# Designing a minibinder against a CbiX/SirB domain

How can a small helical protein cover a surface that mixes oily side chains with exposed polar groups? Burying the first is usually favorable, while burying the second costs their hydrogen bonds to water. The site here, formed by helices and loops of a CbiX/SirB N-terminal domain-containing protein from Betaproteobacteria, presents both.

Target sequence: MSQEDCIARVYSSHAPACSPYRDVCARTMTAEPLVLFAHGARDARWAEPFEAIRTALQAQQPTRRIELAFLEFMQPSLDEVAAALHADGVERALVVPLFLATGGHLRRDLPAMVEAIGVRFPGLEFRIEAPLGESPAMRRAIVDWLAGM

Starting binder, 76 residues: RRATPAEREFVRLLFRQLRLEIAHEIGADPSGPLPSSGIRDPEFRRAAERMIRLIERLARATGMDAEWDEFAARIS

Folding the sequences together gives this model.
Amino acid sequence: MSQEDCIARVYSSHAPACSPYRDVCARTMTAEPLVLFAHGARDARWAEPFEAIRTALQAQQPTRRIELAFLEFMQPSLDEVAAALHADGVERALVVPLFLATGGHLRRDLPAMVEAIGVRFPGLEFRIEAPLGESPAMRRAIVDWLAGM
Amino acid sequence: RRATPAEREFVRLLFRQLRLEIAHEIGADPSGPLPSSGIRDPEFRRAAERMIRLIERLARATGMDAEWDEFAARIS
Repeated sequence: MSQEDCIARVYSSHAPACSPYRDVCARTMTAEPLVLFAHGARDARWAEPFEAIRTALQAQQPTRRIELAFLEFMQPSLDEVAAALHADGVERALVVPLFLATGGHLRRDLPAMVEAIGVRFPGLEFRIEAPLGESPAMRRAIVDWLAGM
Repeated sequence: RRATPAEREFVRLLFRQLRLEIAHEIGADPSGPLPSSGIRDPEFRRAAERMIRLIERLARATGMDAEWDEFAARIS
């Protein structure tokens, strides 16, 4: 059952302006969309673990928009995800680069791609998180795992 | 405590991902040799070297020395 069908069936009911159900919906719809950004590969099997991560995270956060985009070889690209988000009226999204090692060219190219997206899709703003391999939380989790062995 | 199959599979994921990233950086097929001499960007080289050391520790801790030896030979 789609959310649109649910909303259409409820809109005729009389409800107070400060309904708790309205507050819950507003809270779940304010979660910033997440764009997991991976390199991609000619052999799509290289990206299977990242699709598994997206699926598991979506299951934990069912109302959050969670997308997986690729730099090359595979679809959707970051630009294609941006177009879809923009068409749906999304104003902000968080890009999480799924890279273990980040060189100087990617460090320049990703912000440049995001800037170009902002020009192409006015009203949509991407923010960029630290790459996976530079995440202190990820490093801490791996070290703790090793220490527990 | 021995590493679980899931923990060893996670270490294999890190091997695969770093191979892909190095291959992209040097313009090589990730299934083939990945000579580190092809890395021209010193910032990438430093980041990759840090990750290689972390993955080596994970491989030793999880009993994956043979897989580590193959990975290291591929990127040396």

All structures and changes in binding described here are computed predictions, not measurements. Each variant is made from, and compared with, the working design, meaning the best one so far. Residues belong to the binder unless identified as the target's.

## 1. What does R to T at position 50 do?

Predicted binding is reduced, and the starting design stays. Neither side chain at this position in helix 2 keeps steady contact with the target, so the interface offers no explanation. Threonine branches close to the backbone and may suit the helix less well.

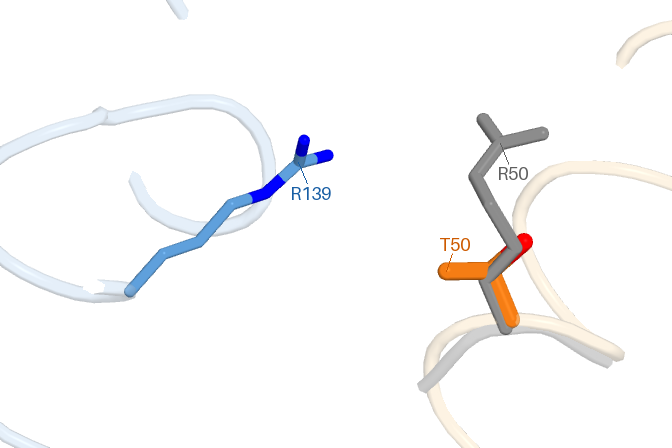
R to T at position 50 near target R139, with the old side chain in gray, the new one in orange and the target in blue. Only one of the repeated predictions is pictured each time, with dashes for its possible hydrogen bonds; some don't hold up in repeat predictions, and the text doesn't count them.

## 2. What follows from R to L at position 19 with E to D at position 21?

Computed binding goes up, and both mutations enter the working design. In helix 1, L19 lies against target W46 as arginine did. D21 keeps glutamate's hydrogen bonds to the backbone of target L100 and A101 and adds one to target H39. Nearby, L20 gains contact with target F50, and S31 hydrogen-bonds to target W46. The shorter acid may fit this polar spot better, though either mutation could be responsible.

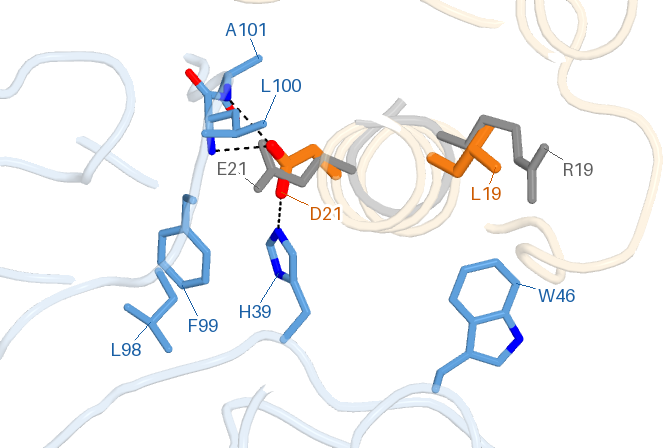
E to D at position 21 and R to L at position 19, with target H39, W46, L100 and A101.

## 3. How does L to Y at both positions 13 and 58 fare?

The pair is predicted to impair binding and is dropped. In helix 1, Y13 extends leucine's contact with target P49 to target F50 and I53. In helix 2, Y58 meets the same target residues as before: I142, W145 and L146. However, V11 loses contact with target W145. Added bulk or a poorly accommodated hydroxyl may outweigh the wider coverage.

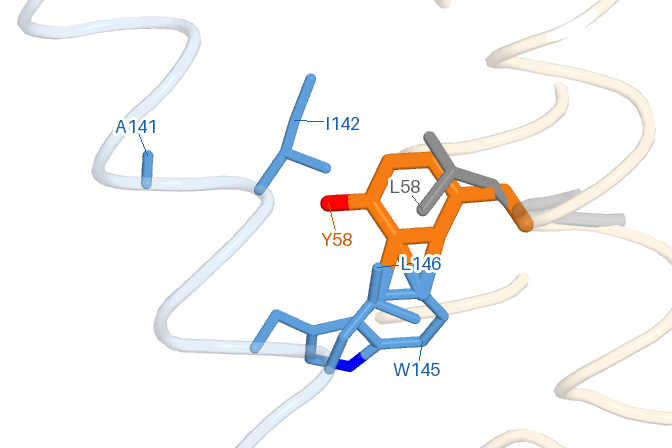
L to Y at position 58, with target I142, W145 and L146.

## 4. What about F to L at position 10 with L to A at position 20?

Predicted binding is greatly reduced, and neither mutation is kept. L10, in helix 1, still touches target W145 and adds target M138. A20 meets target H39 but gives up leucine's contacts with target W46 and F50. Uncovering those aromatic rings is a plausible cost, although position 10 may contribute.

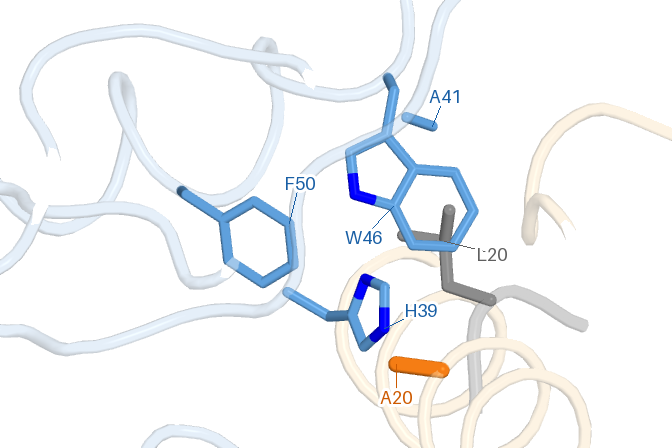
L to A at position 20, with target H39, W46 and F50.

## 5. What happens with L to E at position 14?

Computed binding goes down sharply, so leucine stays. L14 rests against target L100, whereas the variant cannot be placed reliably on the target. A likely reason is the cost of stripping water from a charged group to set it against hydrocarbon.

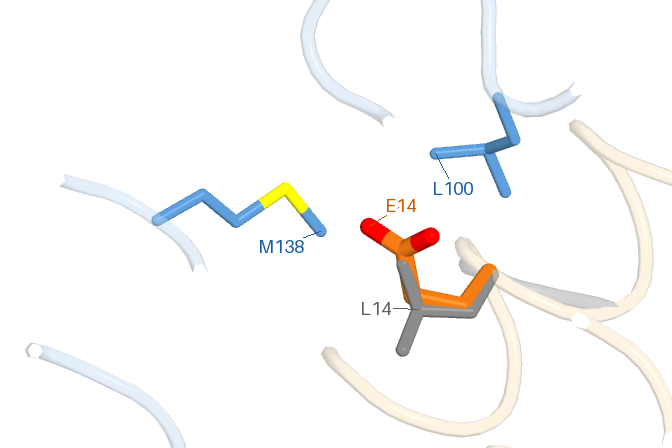
L to E at position 14, overlaid on the earlier design's pose, with target L100 and M138.

## 6. What comes of R to I at position 16 with L to N at position 20?

This variant is predicted to impair binding severely and is set aside. I16 keeps arginine's contact with target W46 and trades target P49 for F50. N20 touches target H39 and F99 and hydrogen-bonds to target W46, but loses leucine's contact with target F50. Q17 and L18 also lose contacts. The new hydrogen bond may be poor compensation for disturbed nonpolar packing.

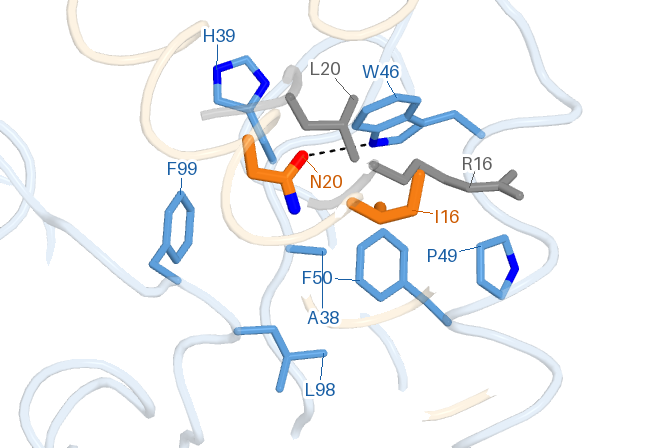
L to N at position 20 and R to I at position 16, with target H39, W46, P49, F50 and F99.

## 7. How does P to D at position 30 affect the design?

Predicted binding is much reduced, and proline remains. From its loop, P30 leans on target W46, while aspartate only grazes target A41, R42 and W46. Proline probably supplies both a nonpolar face for the tryptophan and stiffness for the loop, and an acid offers neither.

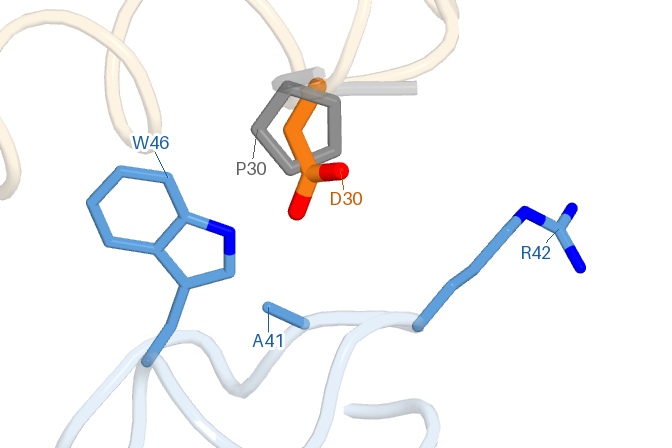
P to D at position 30, with target A41, R42 and W46.

## 8. What does L to I at position 13 do?

Predicted binding is essentially unchanged, and the mutation is not adopted. Leucine sits against target P49, which isoleucine only brushes. That contact alone seems to contribute little.

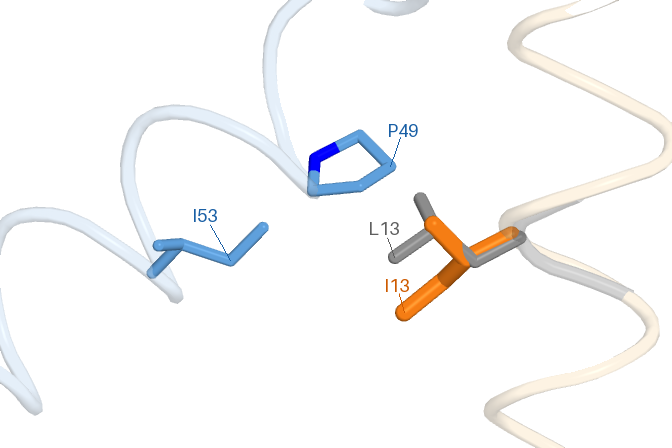
L to I at position 13, with target P49 and I53.

## 9. What about L to F at position 13 with S to A at position 31?

Predicted binding is improved, and both mutations are carried forward. F13 spans target P49, F50 and I53, where leucine reached only the proline. In the loop, A31 gives up serine's hydrogen bond to target W46.

Broader nonpolar coverage is the likelier benefit, though it is not tested alone. Tyrosine reached the same residues in variant 3, which suggests that the loss there came from its hydroxyl or from Y58.

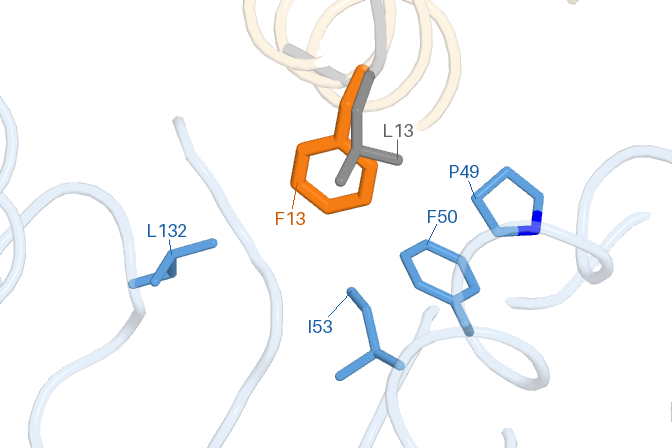
L to F at position 13, with target P49, F50 and I53.

## 10. What follows from Q to E at position 17 with A to V at position 47?

Computed binding goes down steeply, and the pair is discarded. E17 remains beside target F50 and L100 and adds neighboring contacts, but loses glutamine's hydrogen bond to the backbone of target L98. V47, in helix 2, touches target A101 as alanine did. A charge in oily surroundings is the probable problem, although valine may also strain the helix.

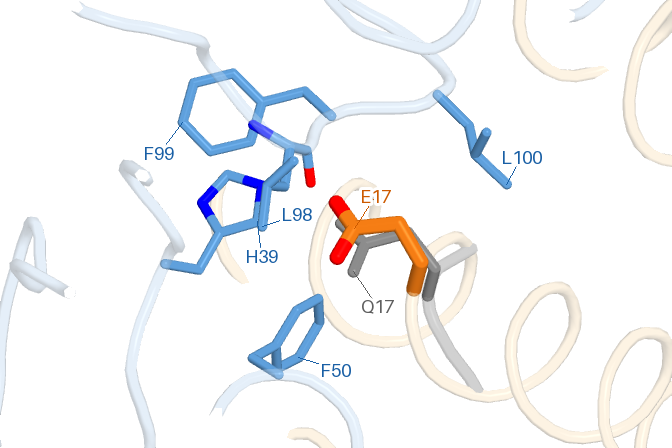
Q to E at position 17, with target F50, L98, F99 and L100.

## 11. How does A to I at position 48 fare?

The mutation is predicted to impair binding, so alanine stays. Isoleucine makes fuller contact with target A101, which alanine scarcely reaches, but E43 loses contact with target G103. The larger side chain may nudge helix 2 out of position against this target loop.

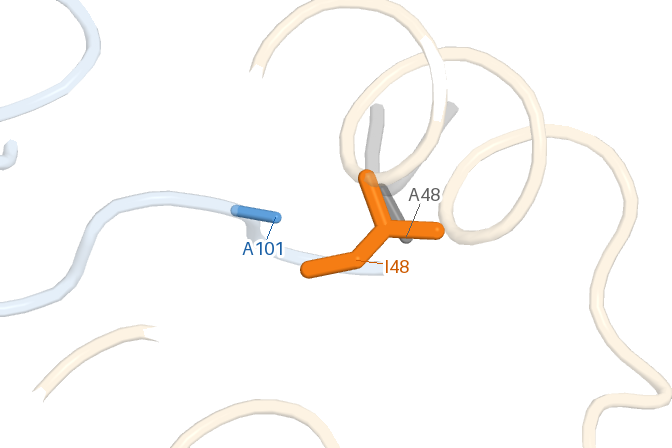
A to I at position 48, with target A101.

## 12. What happens when D to E at position 21 accompanies A to I at position 48?

Predicted binding is greatly reduced, and neither is retained. E21 still bonds to the backbone of target L100 and A101 but loses the hydrogen bond to target H39. I48 only skims target A101, while L20 and P30 lose contact with target F50 and W46, respectively. Since I48 alone costs less, the longer acid appears to add its own penalty, consistent with variant 2.

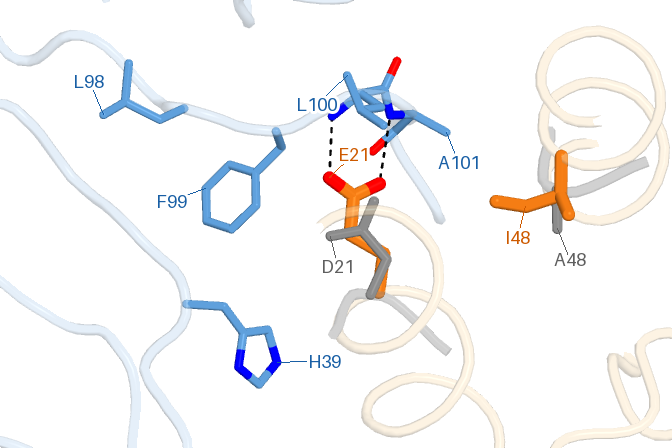
D to E at position 21 and A to I at position 48, with target H39, F99, L100 and A101.

## 13. What comes of E to A at position 7 with L to G at position 20?

Computed binding falls a long way, leaving the working design as it is. A7 still touches target W145 but cannot make glutamate's hydrogen bond to it. G20 has no side chain to cover target W46 and F50, and may also loosen helix 1. Variants 4, 6 and 13 together point to a need for leucine here, although each carries a second mutation.

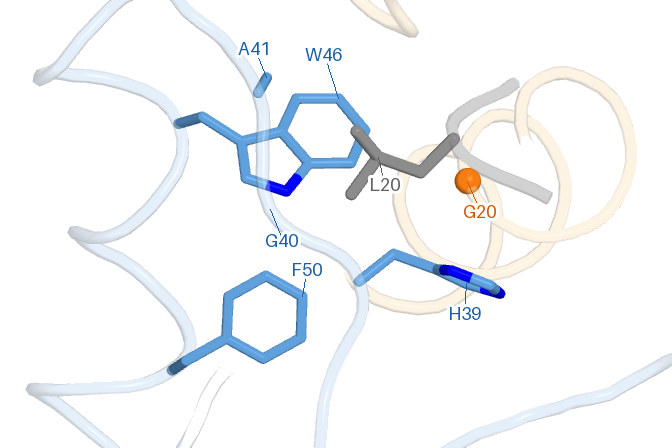
L to G at position 20, with target H39, W46 and F50.

## 14. What does L to A at position 54 do?

It is predicted to impair binding strongly, and leucine is kept. L54 reaches from helix 2 to target I142, while alanine makes no lasting contact. With nothing else mutated, the result suggests that this small hydrophobic contact matters a great deal.

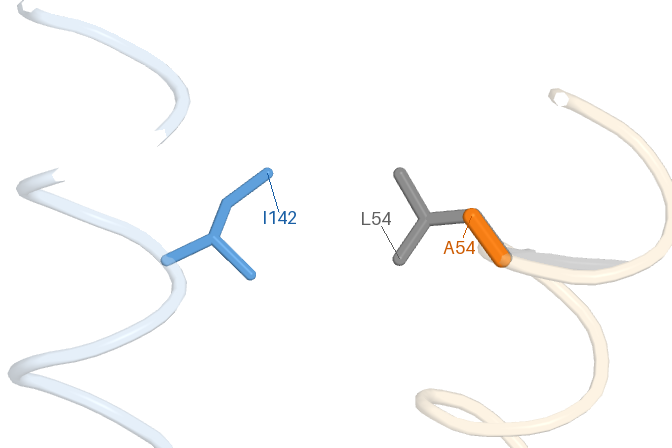
L to A at position 54, with target I142.

## 15. What about D to M at position 21 with E to N at position 43?

Predicted binding is sharply reduced, and both mutations are dropped. The variant has no dependable modelled position, so only the old contacts offer clues. Methionine cannot reproduce the hydrogen bonds from D21 to target H39, L100 and A101, and neutral asparagine cannot replace the salt bridge from E43 to target R107. Either loss could matter.

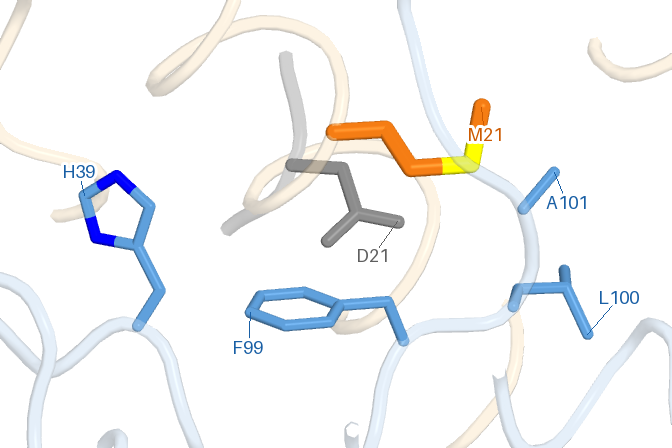
D to M at position 21, with target H39, F99, L100 and A101.

## 16. How does R to L at position 16 affect the design?

Computed binding stays about level, and arginine remains. Leucine keeps the contacts with target W46 and P49 and adds target F50, while F13 loses target P49. Arginine's charge therefore seems dispensable here, with its hydrocarbon stem doing much the same job as leucine.

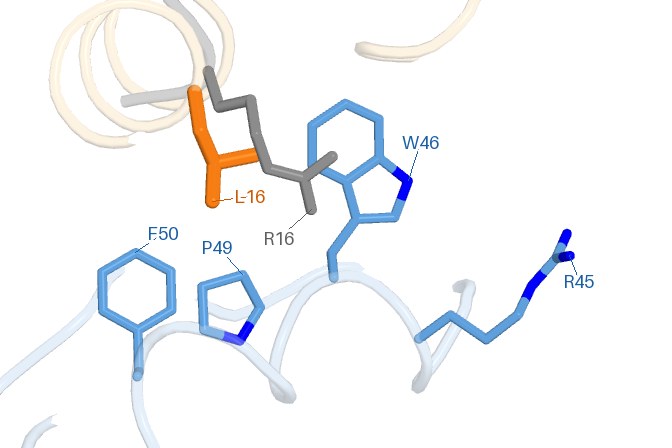
R to L at position 16, with target W46, P49 and F50.

## 17. What happens with L to I at position 14?

Predicted binding is reduced, so the mutation is not kept. Both side chains touch target L100, but in the variant M51 loses contact with target G133. Alongside variant 5, this suggests that the position is sensitive to shape as well as polarity.

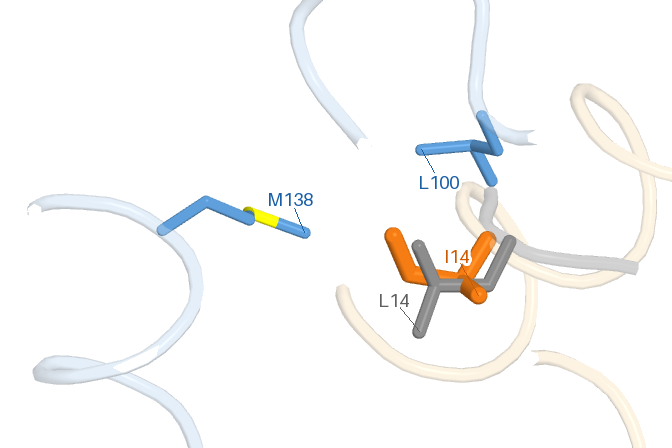
L to I at position 14, with target L100 and M138.

## 18. What follows from D to L at position 41 with T to N at position 62?

Computed binding goes down by a wide margin, and the pair is set aside. In the loop, L41 touches target G104 but lacks aspartate's hydrogen bond to its backbone. In helix 2, threonine's contact with target W145 gives way to glancing contacts with target W145 and M149. Either end of the interface could account for the loss.

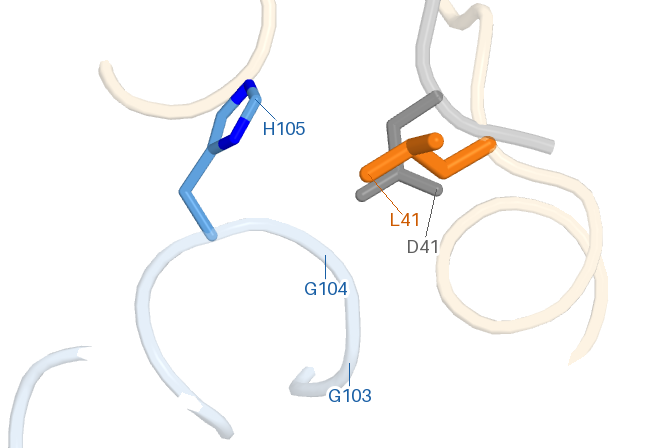
D to L at position 41, with target G103, G104 and H105.

## 19. How does Q to I at position 17 fare?

The mutation is predicted to improve binding and joins the working design. Isoleucine keeps the contacts with target F50 and L100 and adds target F99, while giving up the hydrogen bond to the backbone of target L98. This pocket apparently favors hydrocarbon over a polar group, even a hydrogen-bonded one, which also fits the result with glutamate in variant 10.

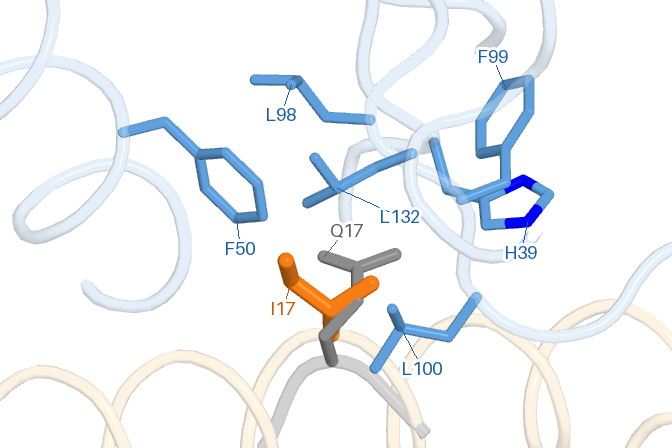
Q to I at position 17, with target F50, L98, F99 and L100.

## What this target wants from a binder

Variant 19 is the best overall, with predicted binding greatly improved over the start. It carries L to F at position 13, Q to I at position 17, R to L at position 19, E to D at position 21 and S to A at position 31.

Final sequence: RRATPAEREFVRFLFRILLLDIAHEIGADPAGPLPSSGIRDPEFRRAAERMIRLIERLARATGMDAEWDEFAARIS

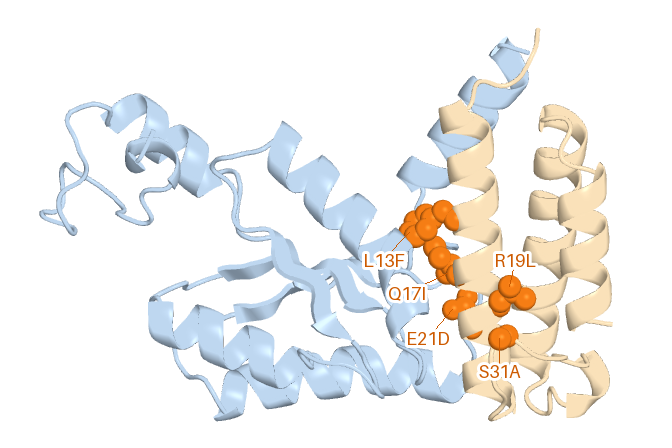
The whole final complex, with the target in pale blue, the binder in pale orange and side chains that differ from the start as orange spheres.

The predictions favor a broad nonpolar face on helix 1: F13 over target P49, F50 and I53, L14 against target L100, I17 among target F50, F99 and L100, and L20 across target W46 and F50. P30 also covers target W46, and L54 anchors helix 2 on target I142. Single mutations support the choices at positions 14, 17, 30 and 54, while the case for F13 and L20 rests on paired ones. Position 16 accepts either arginine or leucine.

Polar groups are favored where they have well-placed partners. The clearest is the short acid D21, which bonds to target H39 and the backbone of target L100 and A101. With less certainty, the predictions also favor keeping D41 at target G104, E43 at target R107 and E7 at target W145.

They argue against acids at the nonpolar contacts, against shrinking L20 or L54, and against isoleucine at positions 14 and 48 or threonine at position 50. Extra contacts alone do not ensure better predicted binding: a side chain must suit its site in shape and polarity without unseating its neighbors.